Mutations in a minibinder against Protein TrsI

The target was Protein TrsI, a topoisomerase 1A-like protein from Lactobacillaceae.

Target sequence, possibly a single domain: MQAKNVQKGSQSGLIKDVQKQGKKRASPQLFSLSSLQSAMNKRYHASASQTLAAIQSLYEAKFLSYPRTDCAYITDEEFEYLVANLTKYLGLVSKPVALTNTTPNKRYVNGKKVEEHYAIIMTKVVPTKEKLASLPKIQQQVYDLVLRTTLAMFADPYEYEVASRILCK

Starting binder sequence: QTTVRPVKVGHVELLLPEALDWAEDLVAAGGKSDGVEDSDDEADRPRTAEDDRDFLQSVRLYLASQQ

Folding the sequences together gives this model.
């Protein structure tokens, strides 16, 4: 529902109308290899090969899913296990955030769009904070980006308000 | 002239301090204004450049308010 407020301005001698609209923006899509490489380069200046090596190491440790994927979707199977482990994943995030959106959304969960491999997400094997801290820094950074992006789909949408002035002729 | 203000931070809270980088990536990826494909509300309307500008500005204002 859009809220509308009318204001009369004295500046131009014209009647002004102010419209207010609520807007929502969904969280980012889940990571494919290329989008994770891009994020790591942008945020930490890691090369594509450095990032791939870090993801590969986390995959071999069983903390992340298969690295060589061009898919940004998961199936209902992955969604279900992520929900089942939310409390463990939240234990790895320093900021309290409500994760109340546990209904699958086709922006993220769409088995029809998963061919050989689904997006890069956490697995059921959730490391302790101590284990994560023992890893090379780039692996910590990769895991953290994947963790926060994956958990973001369970958070509420971002909401903002746009107020527009409308001049009457 | 438009003005924007954040209302509910939602997932942006998880993406701090890199939230602007994420918002920019989200804009660059294109698509629907909220990205929800199976929505039964008006969230599926085409996204405009003005929508993207307003979204990015709202995130900037939220980040500034965290100082």
């Amino acid at each position: 529902m859009q809220a509308k407020n009318v204001q009369k301005g004295s500046q131009s001698g014209l009647i002004k109308d102010v419209q207010k609209q609520g807007k929502k923006r969904a969280s980012p899509q889940l990571f494919s290899l290329s989008s994770l490489q891009s994020a790591m380069n942008k945020r930490y200046h890691a090369s594509a090969s450095q990032t791939l090596a870090a993801i590969q190491s986390l995959y071999e440790a069983k903390f992340l899913s298969y690295p060589r994927t061009d898919c940004a979707y998961i199936t209902d199977e992955e969604f279900e296990y992520l929900v089942a482990n939310l409390t463990k994943y939240l234990g790895l995030v320093s900021k309290p955030v409500a994760l109340t959106n546990t209904t699958p959304n086709k922006r993220y969960v769409n088995g029809k769009k998963v061919e050989e491999h689904y997006a890069i997400i956490m697995t059921k094997v959730v490391p302790t904070k101590e284990k994560l801290a023992s890893l090379p820094k780039i692996q910590q950074q990769v895991y953290d980006l994947v963790l926060r992006t994956t958990l973001a789909m369970f958070a509420d949408p971002y909401e903002y308000e746009v107020a527009s002035r409308i001049l009457c002729k | 002239q438009t003005t924007v203000r954040p209302v509910k931070v939602g997932h942006v809270e998880l993406l701090l301090p890199e939230a602007l980088d994420w918002a920019e990536d989200l804009v660059a990826a294109g698509g629907k204004s909220d990205g929800v494909e199976d929505s039964d509300d008006e969230a599926d309307r085409p996204r405009t450049a003005e929508d993207d500008r307003d979204f990015l500005q709202s995130v900037r204002l939220y980040l500034a308010s965290q100082q």

All structures and binding outcomes described here were computed, and none was measured.

The first mutant carried Val12Ile, in the binder's first helix, where valine rested against the target's Tyr158. It ranked about the same as the starting design, which remained the incumbent, the best design so far. Isoleucine touched the same tyrosine, so its extra methyl group apparently added little.

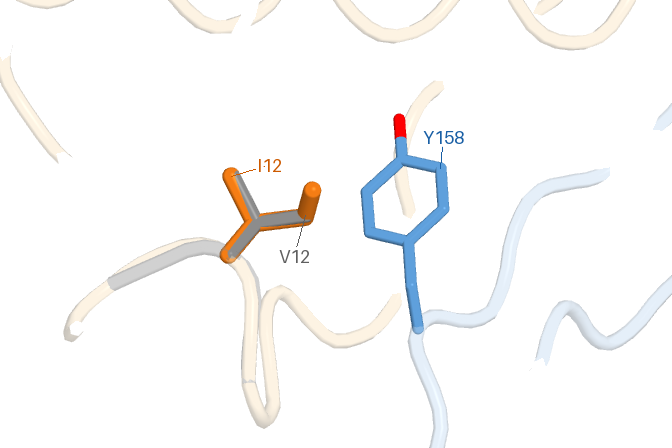
Val12Ile beside the target's Tyr158, with the old side chain in gray, the new one in orange and the target in blue. The close-ups each come from a single predicted structure, whose polar contacts are dashed; the text goes by what most predictions agree on, which may be fewer bonds.

Next, Thr3Tyr was paired with Ser58Tyr. Thr3, in the binder's strand, shared a backbone hydrogen bond with the target's Ala163, while Ser58, in its third helix, lay against the target's Tyr158 and Tyr160 and hydrogen-bonded to the former. The pair ranked worse. Tyr3 kept its bond and reached the target's Arg165, but Tyr58 touched both tyrosines without bonding, and the binder's His11 lost contact with Tyr158. A large ring may have fitted poorly in the serine's place, though neither mutation was tested alone.

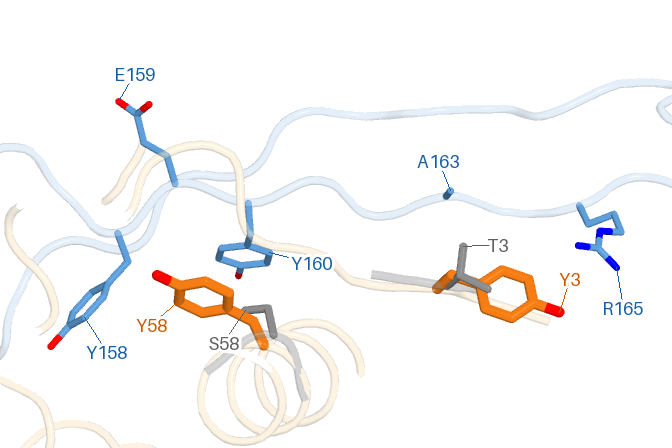
Thr3Tyr and Ser58Tyr with the target's Tyr158, Tyr160, Ala163 and Arg165.

Lys8Phe came together with Phe55Glu. The binder's strand residue Lys8 formed a salt bridge with the target's Asp156 and a backbone hydrogen bond with its Glu159. Phe55, in the binder's third helix, nestled against the target's Arg25, Tyr158 and Tyr160. This mutant ranked far worse. It could not be placed reliably on the target, so its contacts were unknown, but giving up both a charge pair and an aromatic contact was a plausible cause.

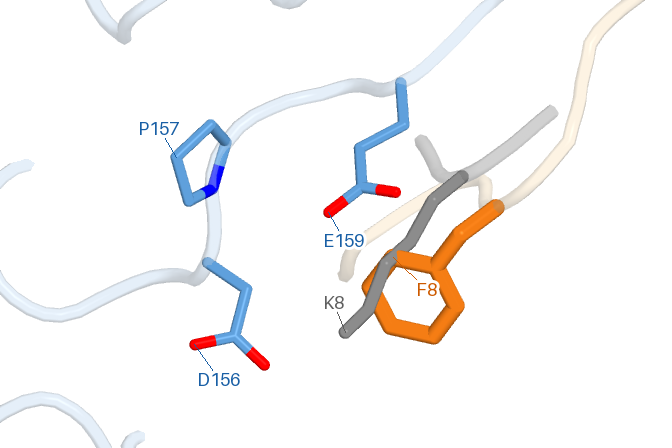
Lys8Phe with the target's Asp156, Pro157 and Glu159.

Another mutant combined Val7Lys in the strand with His11Gln in the first helix. Valine lay along the target's Glu159, Tyr160 and Glu161. Histidine hydrogen-bonded to the target backbone at Arg25, Ser27, Asp156 and Tyr158, and also touched Ala26, Ala152 and Pro157. The result ranked worse than the incumbent. Lys7 preserved the valine's contacts, whereas Gln11 lost the bonds to Arg25 and Asp156 and the contacts with Ala26 and Ala152. Those losses suggested, without proving it, that a flexible amide filled this site less well than the histidine ring.

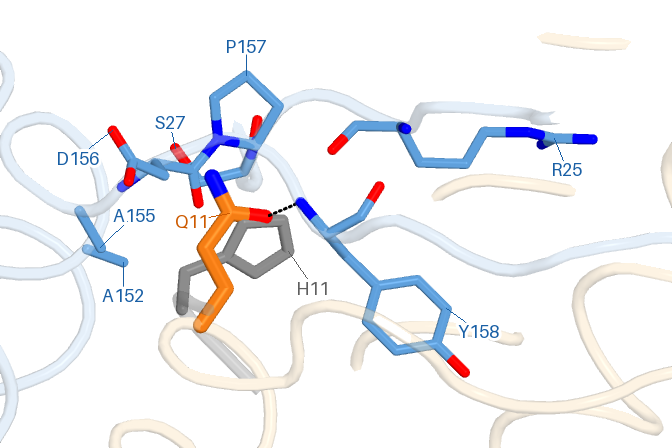
His11Gln among the target's Arg25, Ser27, Ala152, Asp156 and Tyr158.

Ser33Asp altered a binder loop residue that had no lasting contact with the target. The mutant ranked far better and became the incumbent. Asp33 made no consistent contact either, so the site itself did not explain the gain. Elsewhere, the binder's Leu14, Leu15 and Pro17 gained contacts with the target's Arg148, Ala152 and Arg43, respectively, while its Thr2 and Val7 lost some packing. Aspartate may have changed the loop's shape, or its negative charge may have suited a target surface rich in lysine and arginine.

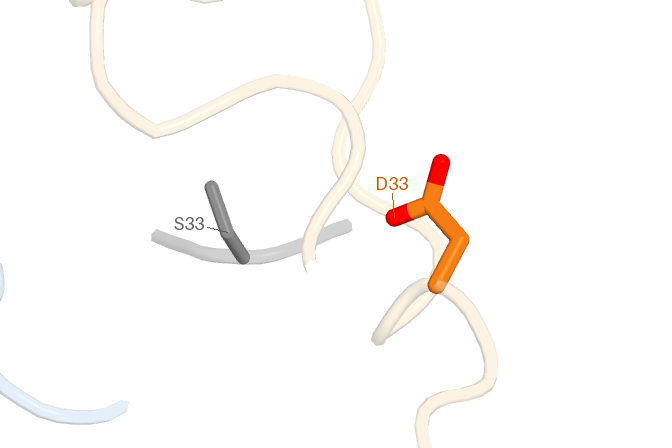
Ser33Asp, with the old binder laid onto the new pose and no target residue near enough to draw.

With Asp33 carried forward, Pro6Ala replaced a strand proline that only grazed the target's Tyr158, Glu159 and Tyr160. It ranked worse. Alanine settled against Tyr158 and its strand neighbors gained contacts, but the binder's Glu13 lost a salt bridge to the target's Lys95, and the binder's Leu15 drew away from the target's Arg148 and Ala152. Because proline restricts the backbone, it may have helped position the helix that followed.

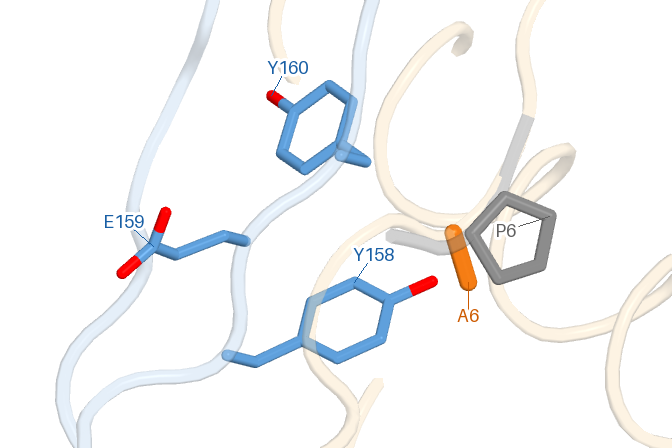
Pro6Ala alongside the target's Tyr158, Glu159 and Tyr160.

Asp40Glu lengthened an acidic side chain in a binder loop, where it had no regular partner on the target. The ranking was essentially unchanged, and the incumbent stayed. Glutamate found no partner either, consistent with an exposed position whose charge had been preserved.

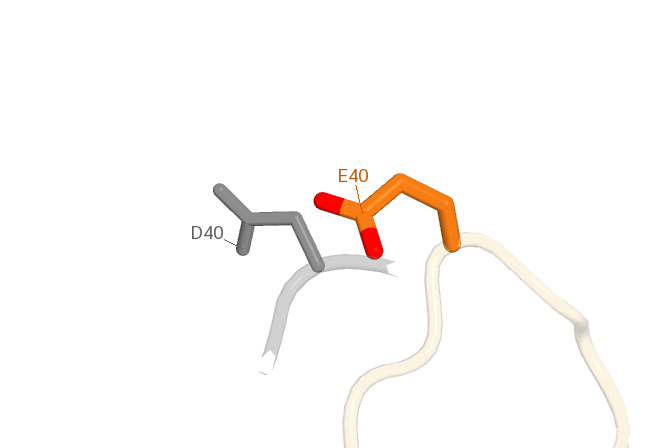
Asp40Glu, with the old binder overlaid on the new pose and no target residue within drawing range.

Gln1Ser was then combined with Phe55Glu. The binder's Gln1 shared a backbone hydrogen bond with the target's Arg165, and its Phe55 still sat against the target's Arg25, Tyr158 and Tyr160. This combination ranked far worse. The binder shifted, Ser1 lost the bond, and Glu55 merely brushed Arg25. Although glutamate can pair with arginine, it seemed a poor substitute for a ring that also met the tyrosines. The share of the loss due to Gln1Ser could not be separated out.

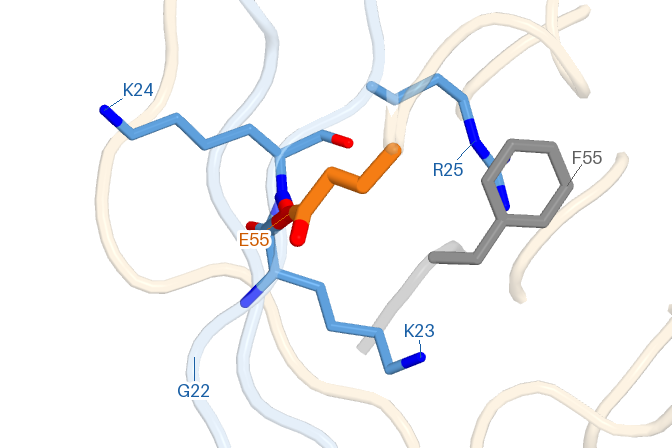
Phe55Glu near the target's Lys23, Lys24 and Arg25, with the old binder laid onto the new pose.

Arg5Ile changed a strand residue that held the target's Glu161 through both a backbone hydrogen bond and a salt bridge. The mutant ranked far worse than the incumbent. The backbone bond survived, but the salt bridge disappeared, as did the contacts of the binder's Leu14, Leu15 and Pro17 that had arrived with Ser33Asp. Isoleucine generally suits strands, so the missing positive charge was the likelier problem.

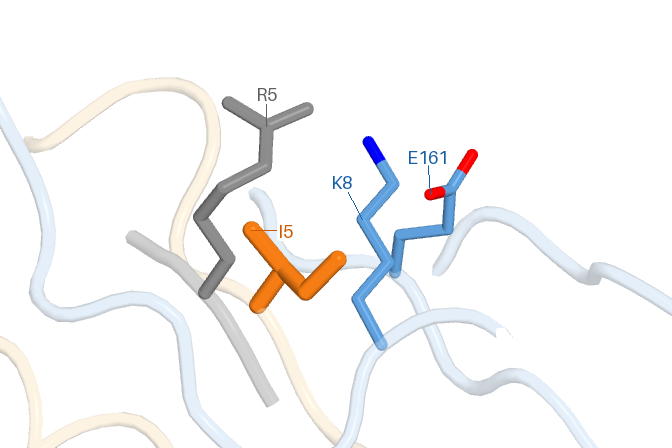
Arg5Ile with the target's Lys8 and Glu161.

Phe55Gly, on its own, removed the binder ring that lay against the target's Arg25, Tyr158 and Tyr160. It ranked far worse. Glycine scarcely reached the tyrosines, and the binder moved on the target. This single mutation showed that position 55 mattered in itself, probably because the ring helped seat the third helix. Glycine's flexibility may also have loosened that helix.

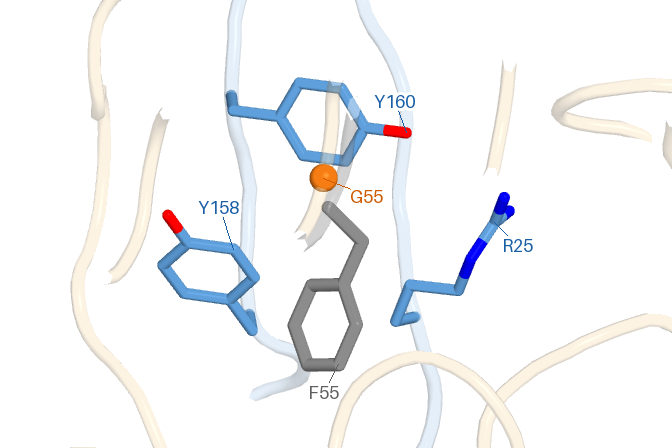
Phe55Gly facing the target's Arg25, Tyr158 and Tyr160.

The next mutant joined Leu14Phe to Val36Ile. Leu14, in the binder's first helix, occupied a largely nonpolar patch formed by the target's Val93, Val97, Arg148, Leu151 and Ala152. The loop residue Val36 touched the target's Gln29 and Arg107. Together the mutations ranked far worse. Phe14 reached the target's Leu90, Leu99 and Ala155 but left Val93, the neighboring binder residue Leu15 lost contacts, and Ile36 no longer held the target. The ring may have been too bulky to let the helix sit as before, although the loop mutation could also have contributed.

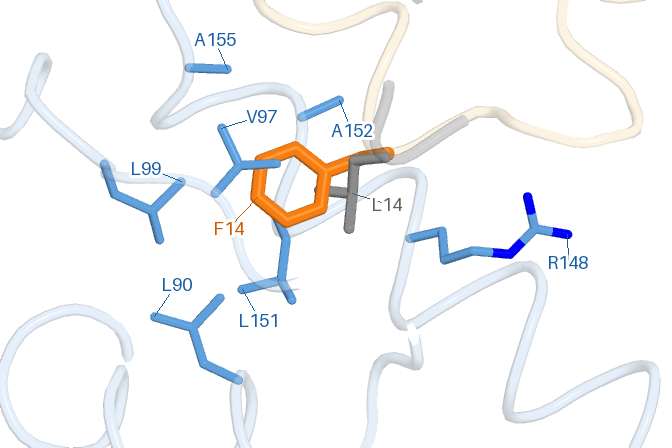
Leu14Phe among the target's Leu90, Val97, Leu99, Arg148, Leu151 and Ala152.

Leu15Arg was tried with Phe55His. The first-helix leucine leaned on the target's Pro28, Arg148 and Ala152, and the phenylalanine on its Arg25, Tyr158 and Tyr160. The mutant ranked far worse. No dependable bound arrangement emerged, leaving only chemical inference. Arginine would have brought a positive charge near Arg148, and histidine offered a smaller, more polar ring than phenylalanine.

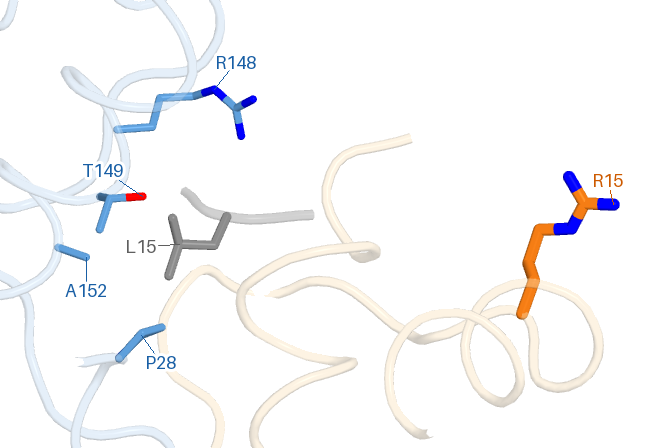
Leu15Arg, laid onto the earlier design's pose, with the target's Pro28, Arg148, Thr149 and Ala152.

Arg47His and Asp51Glu were introduced together. The binder's loop residue Arg47 touched the target's Arg25 and sat near the like charges of that residue and Arg107. Asp51, in the binder's third helix, formed a salt bridge with the target's Lys23. This mutant ranked better and took over as the incumbent. His47 still touched Arg25, while Glu51 kept the salt bridge and hydrogen-bonded through its backbone to the target's Arg25 and Tyr160. A mostly neutral histidine probably eased repulsion, and the longer acid may have let the helix settle, but neither could be credited alone.

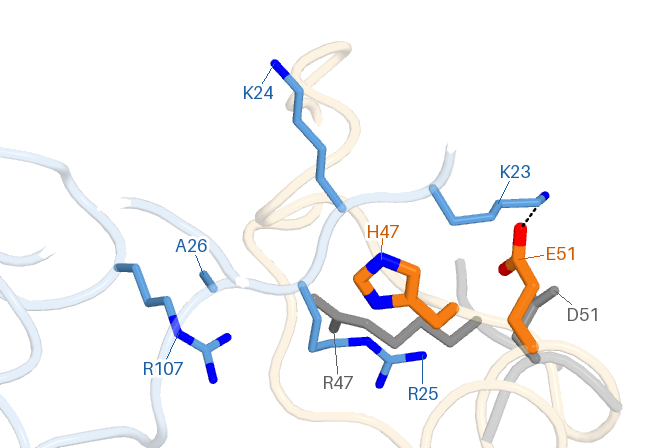
Arg47His and Asp51Glu with the target's Lys23, Arg25 and Arg107.

On a binder now carrying Asp33, His47 and Glu51, Arg5His replaced the strand arginine that paired with the target's Glu161. It ranked worse. Like isoleucine earlier, histidine retained the backbone hydrogen bond and lost the salt bridge. No other contacts changed this time, which strengthened the inference that a positive charge was useful here.

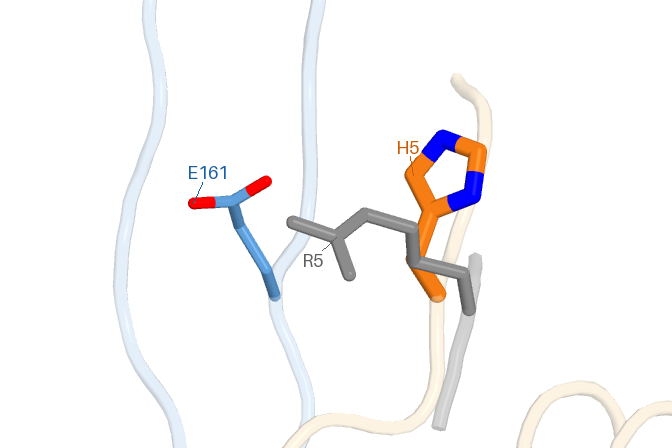
Arg5His opposite the target's Glu161.

Trp22Tyr exchanged aromatic rings in the binder's second helix, where tryptophan touched the target's Arg25, Ser27 and Pro28. The mutant ranked about level with the incumbent and was not kept. Of those contacts tyrosine retained only Pro28, but it added a hydrogen bond to the target's Arg107, which may have offset the lost packing.

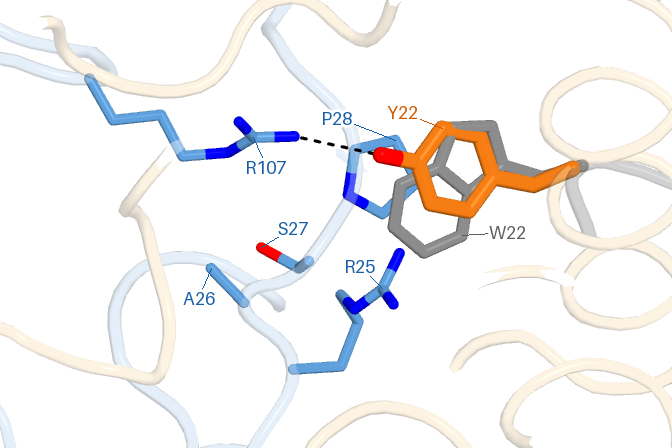
Trp22Tyr with the target's Arg25, Ser27, Pro28 and Arg107.

Asp25Leu and Asp52Leu replaced acids in the binder's second and third helices that formed salt bridges with the target's Lys42 and Arg25, respectively. The ranking hardly moved, and the incumbent was retained. Leu25 rested against Lys42, while Leu52 only skimmed Arg25. That arginine gained a salt bridge with the binder's Asp34 and a hydrogen bond with its His47, so substitute partners may have covered the loss.

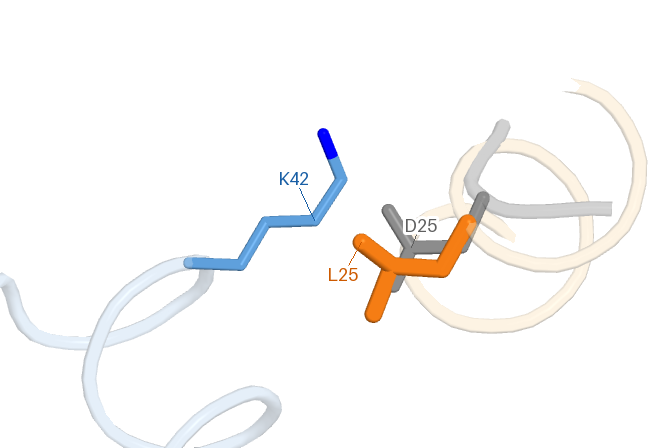
Asp25Leu beside the target's Lys42.

Leu14His put a polar ring where the binder's leucine met the target's Val93, Val97, Arg148, Leu151 and Ala152. This mutant ranked worse. Histidine kept most of those neighbors and hydrogen-bonded to the backbone of Arg148, but lost Leu151 and the bond from its own backbone to Arg148. Read alongside the mutant containing Leu14Phe, the result suggested that this patch preferred a branched aliphatic side chain to a ring.

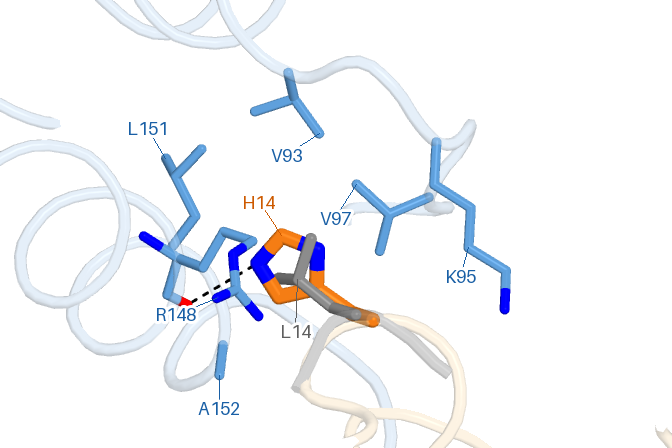
Leu14His among the target's Val93, Val97, Arg148, Leu151 and Ala152.

The best design overall carried Ser33Asp, Arg47His and Asp51Glu. It ranked far better than the start, and its interface was predicted with confidence.

Final binder sequence: QTTVRPVKVGHVELLLPEALDWAEDLVAAGGKDDGVEDSDDEADRPHTAEEDRDFLQSVRLYLASQQ

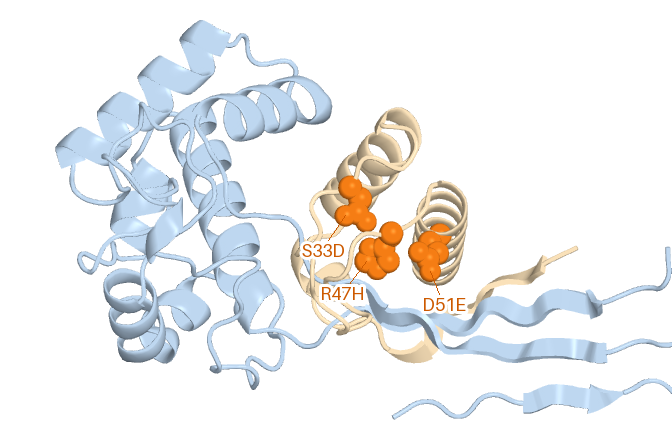
The final complex, with the target in pale blue, the binder in pale orange and the side chains that differ from the start as orange spheres.

Against this target, the predictions favored a binder strand paired backbone to backbone with the target's Glu159 to Arg165, with arginine at binder position 5 to meet the target's Glu161 and proline at position 6. They also favored phenylalanine at position 55, against the target's Arg25, Tyr158 and Tyr160, and leucine at position 14, in the nonpolar patch around the target's Val97 and Leu151. Evidence from paired mutations, and therefore less certain, supported keeping the binder's positive Lys8, hydrogen-bonding His11, nonpolar Leu15 and small Ser58.

Around that core, the predictions preferred a less positive binder, with aspartate at position 33 and histidine at 47 together with glutamate at 51. Binder positions 12, 22, 25, 40 and 52 tolerated the substitutions tried. For predicted binding, the changes to avoid were removing the charge at position 5, replacing the proline at 6 with alanine, putting a ring at 14, and trading the phenylalanine at 55 for a tiny, polar or charged residue.